# Shaping a nanobody against a HicB antitoxin

Our target is a HicB family antitoxin from a type II toxin-antitoxin system of an Anaerolineae bacterium.

Target sequence: MNNNPQHDLAYYLTLPYTIEVIADEDGGWFVHIPLLEGCMSQGDTWEEVLEMINDAKEGWLWVALKYGHIIPEPSVIEMQALQVE

Starting nanobody, numbered sequentially along the chain: QVQLVESGGGLVQPGGSLRLSCAASGFTFSKYFMGWFRQDPGKEREFVAALAPKEGIAAYADSVKGRFTISRDNAKNTLYLQMNNPKPEDTAVYYCARLSGKYVVPYLVTADYWGQGTQVTVSS

Every structure and every verdict on binding here comes from computation, and none has been measured.

## CDR1 and CDR3 near target S41 and Q42

Our template, the best design so far, is at first the starting nanobody. Trial 1 makes the change Y32R in its CDR1, where the tyrosine only grazes target Q42. Judged against the template, Y32R confers no predicted change in binding. The arginine finds no lasting partner, so its charge probably has little to act on. We keep the tyrosine.

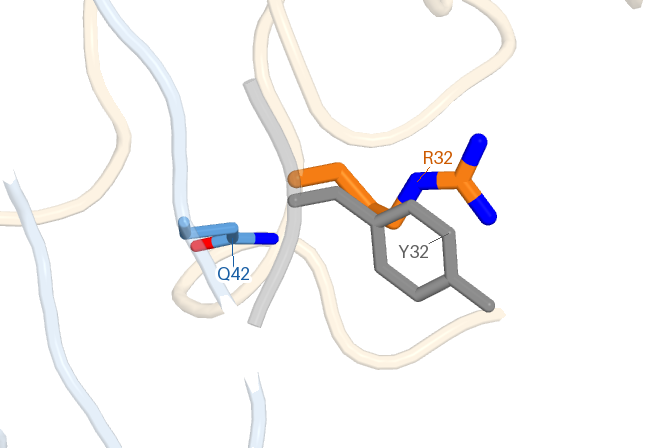
Y32R near target Q42, with the old side chain in gray, the new one in orange and target residues in blue. Only one of the repeated predictions is pictured each time, with dashes for its possible hydrogen bonds; some don't hold up in repeat predictions, and the text doesn't count them.

Trial 2 is Y103T in CDR3, where the ring lies against target S41, M52, D55 and A56. With this change, the binder is expected to bind as before. Threonine hydrogen-bonds to target S41 and still touches A56. Elsewhere, binder K31 gains a salt bridge to target D26, and binder V105 loses target G59. The gains and losses may cancel, and the template stands.

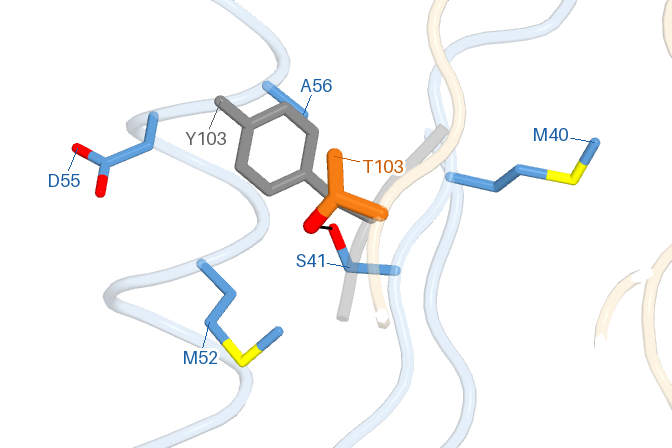
Y103T among target M40, S41, M52, D55 and A56.

Trial 3, K31S, replaces a CDR1 lysine that forms a salt bridge with target D24 and a backbone hydrogen bond with Q42. After K31S, the computed affinity is on a par with the template's. Serine merely brushes target Q42, while binder Y107 picks up target V63. That salt bridge seems dispensable, but with nothing gained overall, K31 stays.

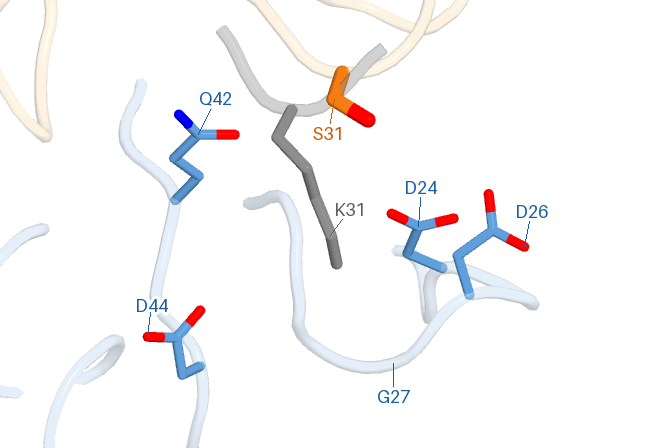
K31S beside target D24, D26, Q42 and D44.

## CDR2 and CDR3 across the target's strands and helix

Trial 4 is E55W, at a CDR2 glutamate with no consistent contact to the target. My expectation from the model is that E55W strengthens binding greatly. Tryptophan settles against target I22, D24 and F30, and binder Y107 reaches target V63. The broad ring probably buries exposed nonpolar surface, and removing a negative charge near target D24 may help too. This design becomes the template.

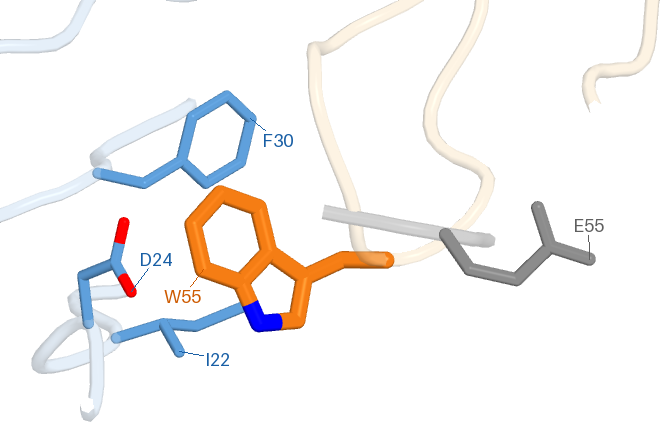
E55W with target I22, D24 and F30.

Trial 5 brings two changes, I57V/P106K. In this template, the CDR2 isoleucine rests on target F30, H32 and M40, and the CDR3 proline on target G38 and W60. Checked in silico, the pair looks like an upgrade. Valine keeps the isoleucine's partners, while lysine forms a salt bridge with target E37 and a backbone hydrogen bond with G38.

Binder A59 shifts from target G38 to E37, binder Y60 gains a backbone hydrogen bond to that glutamate, and binder V105 loses target G59. Unlike proline, lysine offers both a charge and a backbone NH, which plausibly suits this acidic loop. Still, neither change is tested alone, so we credit the pair and carry both forward.

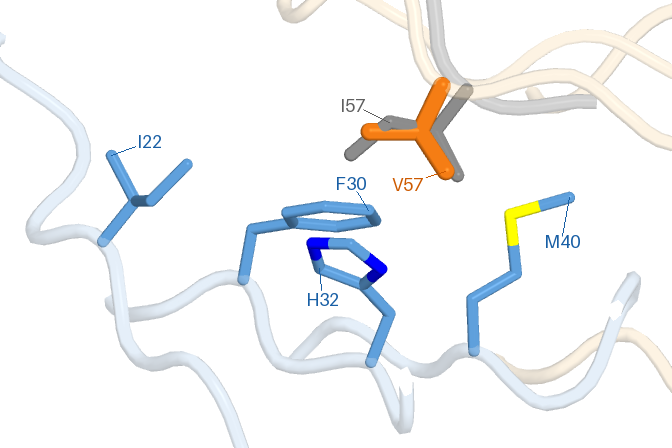
I57V with target I22, F30, H32 and M40.

Trial 6 is V104L. This CDR3 valine touches target M40 and shares a backbone hydrogen bond with it. Relative to the template, V104L makes no appreciable difference to predicted binding. Leucine keeps both interactions and also reaches target G38. The backbone bond may be what matters most here, and we stay with valine.

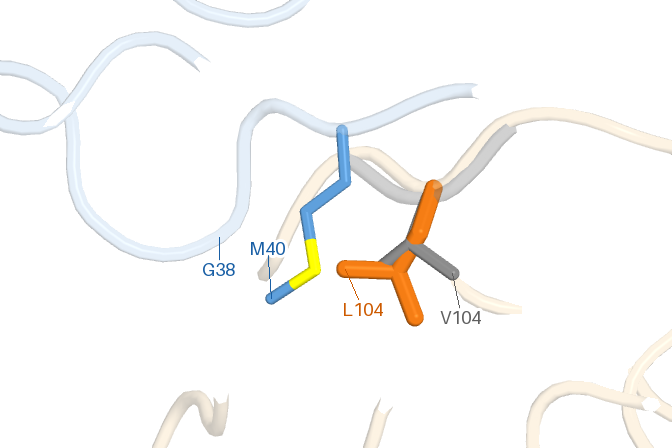
V104L beside target G38 and M40.

Trial 7, V57L, returns to the CDR2 valine sitting on target F30, H32 and M40. With leucine there, the binder is predicted to bind far less readily. It retains target F30 and H32 but loses M40, and binder A59 comes away from target E37. Valine and isoleucine both branch close to the backbone, whereas leucine branches farther out, so shape is the likely problem. V57 stays.

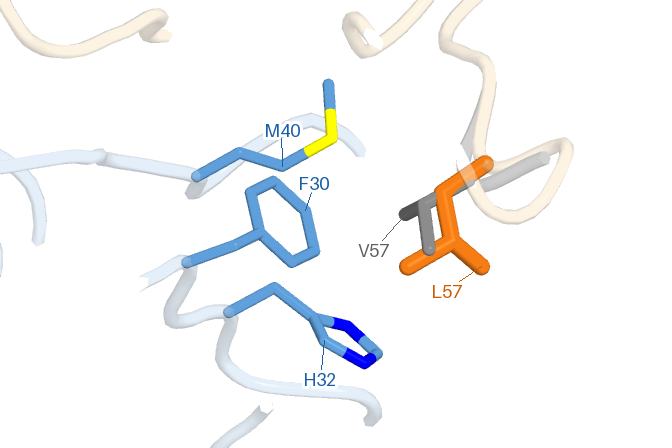
V57L with target F30, H32 and M40.

Trial 8 is V105I/K106R in CDR3. The valine contacts target A56 and W60 in a helix, and the lysine holds target E37 and G38. After these changes, the model shows a loss in affinity relative to the template. Isoleucine touches target G59 and W60, and arginine lies against W60, giving up the salt bridge and the backbone bond.

Binder K102 gains a backbone hydrogen bond to target S41, apparently too little to compensate. Releasing the E37 loop is a plausible cause, although we cannot separate the two changes. Neither is kept.

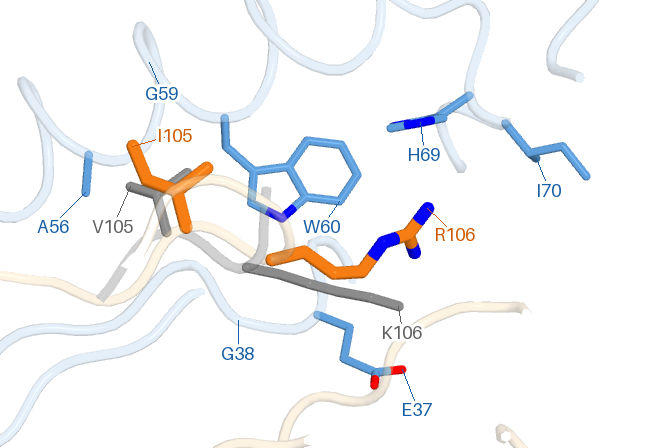
V105I/K106R with target E37, G38, A56, G59 and W60.

## CDR1 and CDR3 along target M40 to Q42

Trial 9 is Y32E, at a CDR1 tyrosine that now has no stable target contact. Going by the prediction, I expect Y32E to leave binding unchanged. Glutamate finds no partner either. With both charges tolerated, this position appears to lie outside the working interface, and the template is unchanged.

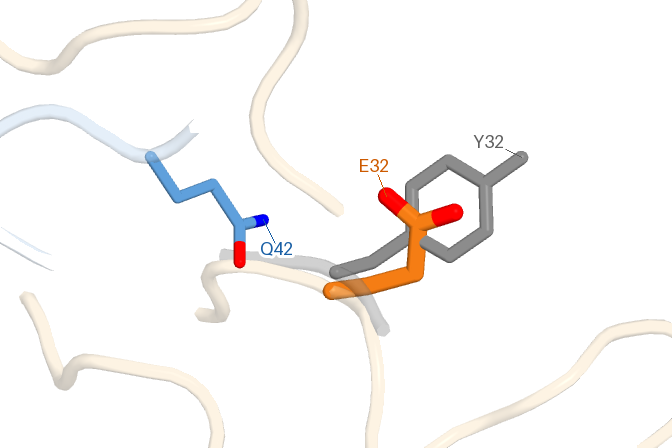
Y32E near target Q42.

Trial 10, Y103P, replaces the CDR3 ring that touches target S41, M52 and A56. In silico, this looks like a wash. Proline contacts only target A56, and neighboring binder K102 loses its backbone bond to target Q42 and its salt bridge to E48. The contacts do not explain why these losses cost so little. Proline is not adopted.

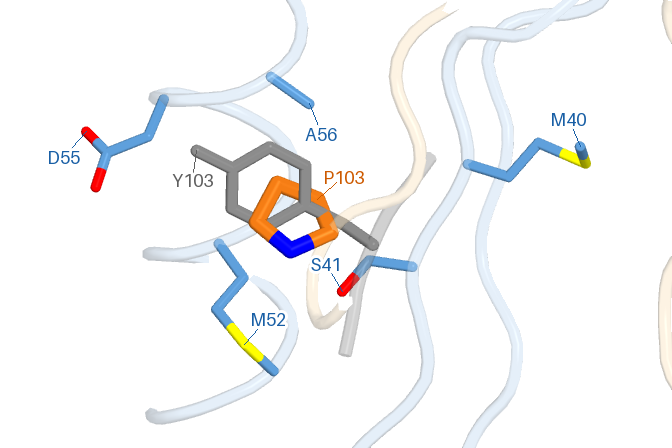
Y103P among target M40, S41, M52, D55 and A56.

Trial 11 is V104M, again at the valine paired with target M40. Judged against the template, V104M leaves predicted binding about the same. Like leucine, methionine preserves the backbone bond and the contact with target M40 while extending to G38. Any of these three nonpolar side chains seems to serve, so valine remains.

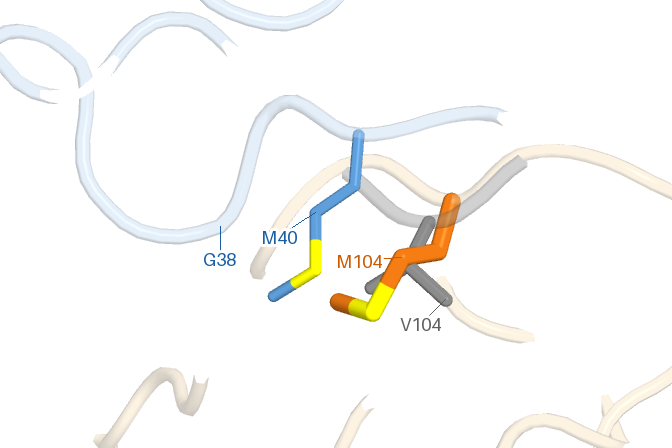
V104M beside target G38 and M40.

## The target's acidic loops and the face around F30

Trial 12, K54Y, changes a CDR2 lysine that forms salt bridges with target D24 and D26. The binder is now expected to bind much less readily. Tyrosine touches target D24 but cannot pair with its charge, and binder W55 loses that aspartate. Binder K31 gains a salt bridge to target D24 without rescuing the design. Positive charge at position 54 itself probably matters, and we keep K54.

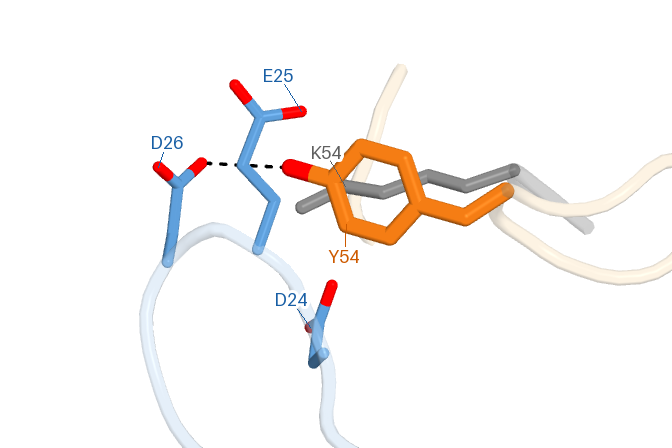
K54Y beside target D24, E25 and D26.

Trial 13 is F33D/V105G. The CDR1 phenylalanine spans target F30, M40, S41 and Q42, and the CDR3 valine meets target A56 and W60. After this pair, predicted affinity falls far below the template's. The model cannot place the binder reliably, so there are no new contacts to interpret. Stripping two nonpolar anchors and adding an acid against a largely nonpolar patch could explain it, but we cannot divide the blame. Both changes are dropped.

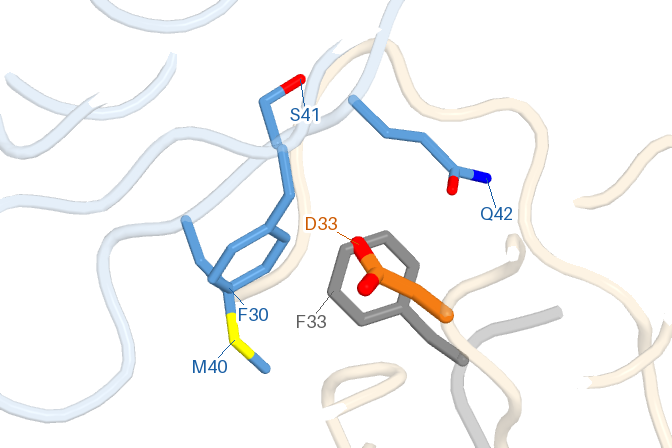
F33D with target F30, M40, S41 and Q42.

Trial 14 is A59M, at a small CDR2 residue lying against target E37. My reading of the prediction is that A59M weakens binding sharply. Methionine contacts target G38 and M40 instead, and binder P53 gains target Q42. However, binder Y60 loses its backbone bond to target E37, and binder K106 no longer nestles against G38. The longer side chain probably crowds this loop, so alanine stays.

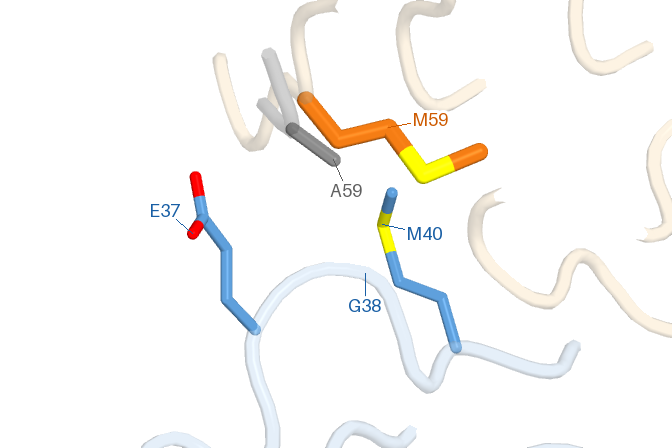
A59M with target E37, G38 and M40.

Trial 15 combines K54G/Y103H. The lysine bridges to target D24 and D26, while the tyrosine rests on target S41, M52 and A56. Checked in silico, this looks like a major downgrade. Glycine makes no lasting contact, and histidine keeps only target S41 and A56. Binder W55 also loses target D24 and F30, and binder A59 loses target E37.

Given the K54Y result, I suspect the missing lysine, though histidine is not tested alone and may contribute. The template stands.

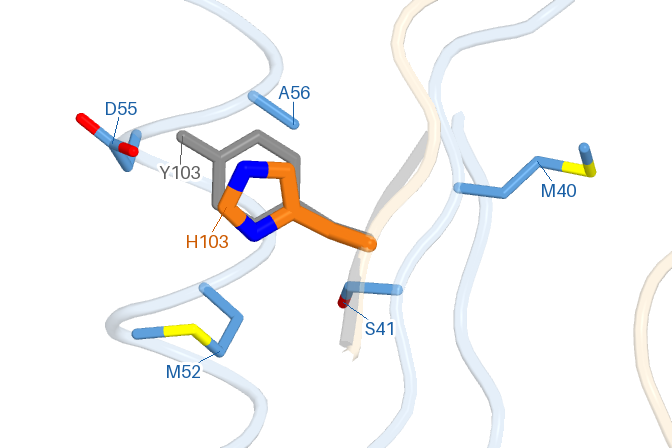
Y103H among target M40, S41, M52, D55 and A56.

## CDR3 between the target's strand and helix

Trial 16 is K102S. This lysine shares a backbone hydrogen bond with target Q42 and forms salt bridges with D44 and E48. Against the template, K102S confers no real change in computed binding. Serine keeps the backbone bond and touches target M52, while binder P53 gains target Q42. These salt bridges seem to add little, perhaps because water competes for them. We retain the lysine.

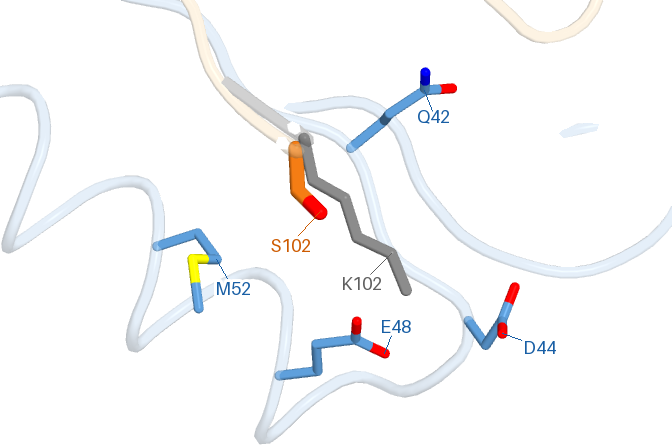
K102S with target Q42, D44, E48 and M52.

Trial 17 is Y103S, once more at the ring against target S41, M52 and A56. With this change, the binder is predicted to bind more readily. Serine sits against target S41 and hydrogen-bonds to it, giving up the helix contacts. A compact hydroxyl may fit better here than a ring. Threonine makes a hydrogen bond to the same residue and only breaks even, so the bond alone is not the explanation. Its extra methyl, or the earlier template it is tested on, may account for the difference. We keep Y103S.

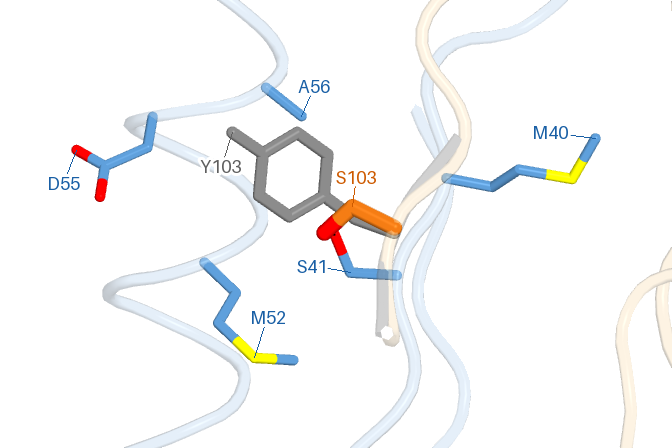
Y103S among target M40, S41, M52, D55 and A56.

## What this target wants

The best design overall carries E55W/I57V/Y103S/P106K. It is predicted to bind far better than the starting nanobody, and its interface is modelled with confidence.

Final sequence: QVQLVESGGGLVQPGGSLRLSCAASGFTFSKYFMGWFRQDPGKEREFVAALAPKWGVAAYADSVKGRFTISRDNAKNTLYLQMNNPKPEDTAVYYCARLSGKSVVKYLVTADYWGQGTQVTVSS

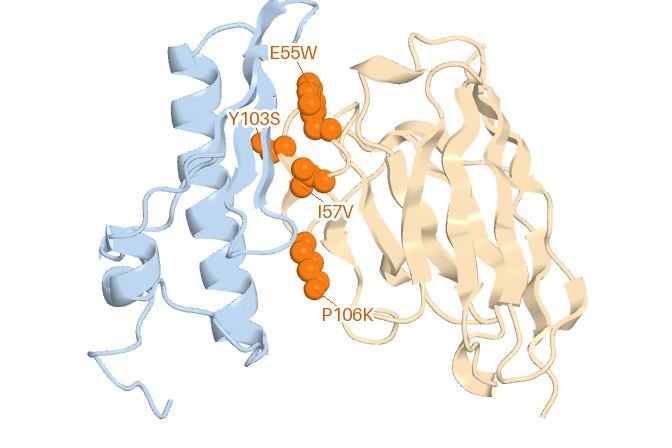
The final complex, with the target in pale blue, the binder in pale orange and the side chains that differ from the start as orange spheres.

The predictions favor nonpolar cover for the target's strands around I22, F30 and M40. On the binder, that means a large aromatic at 55, a compact branched residue such as valine at 57, and retention of F33. Binder V105, Y107 and L108 extend the cover to the helix bearing target A56, W60 and V63.

They favor positive charge in particular places. Binder K54 pairs with target D24 and D26, and K106, whose benefit is seen only together with V57, joins binder K65 at target E37. A small residue at binder position 59 appears to leave room for that loop.

Along target G38 to Q42, the favored design makes backbone hydrogen bonds through binder positions 102, 104 and 106, with serine at 103 bonding to target S41. The binder side chains at 31, 32, 102 and 104 tolerate the substitutions tried, without a predicted gain.

The predictions argue against losing the lysine at 54, putting leucine at 57 or adding bulk at 59, and against the pairs V105I/K106R and F33D/V105G.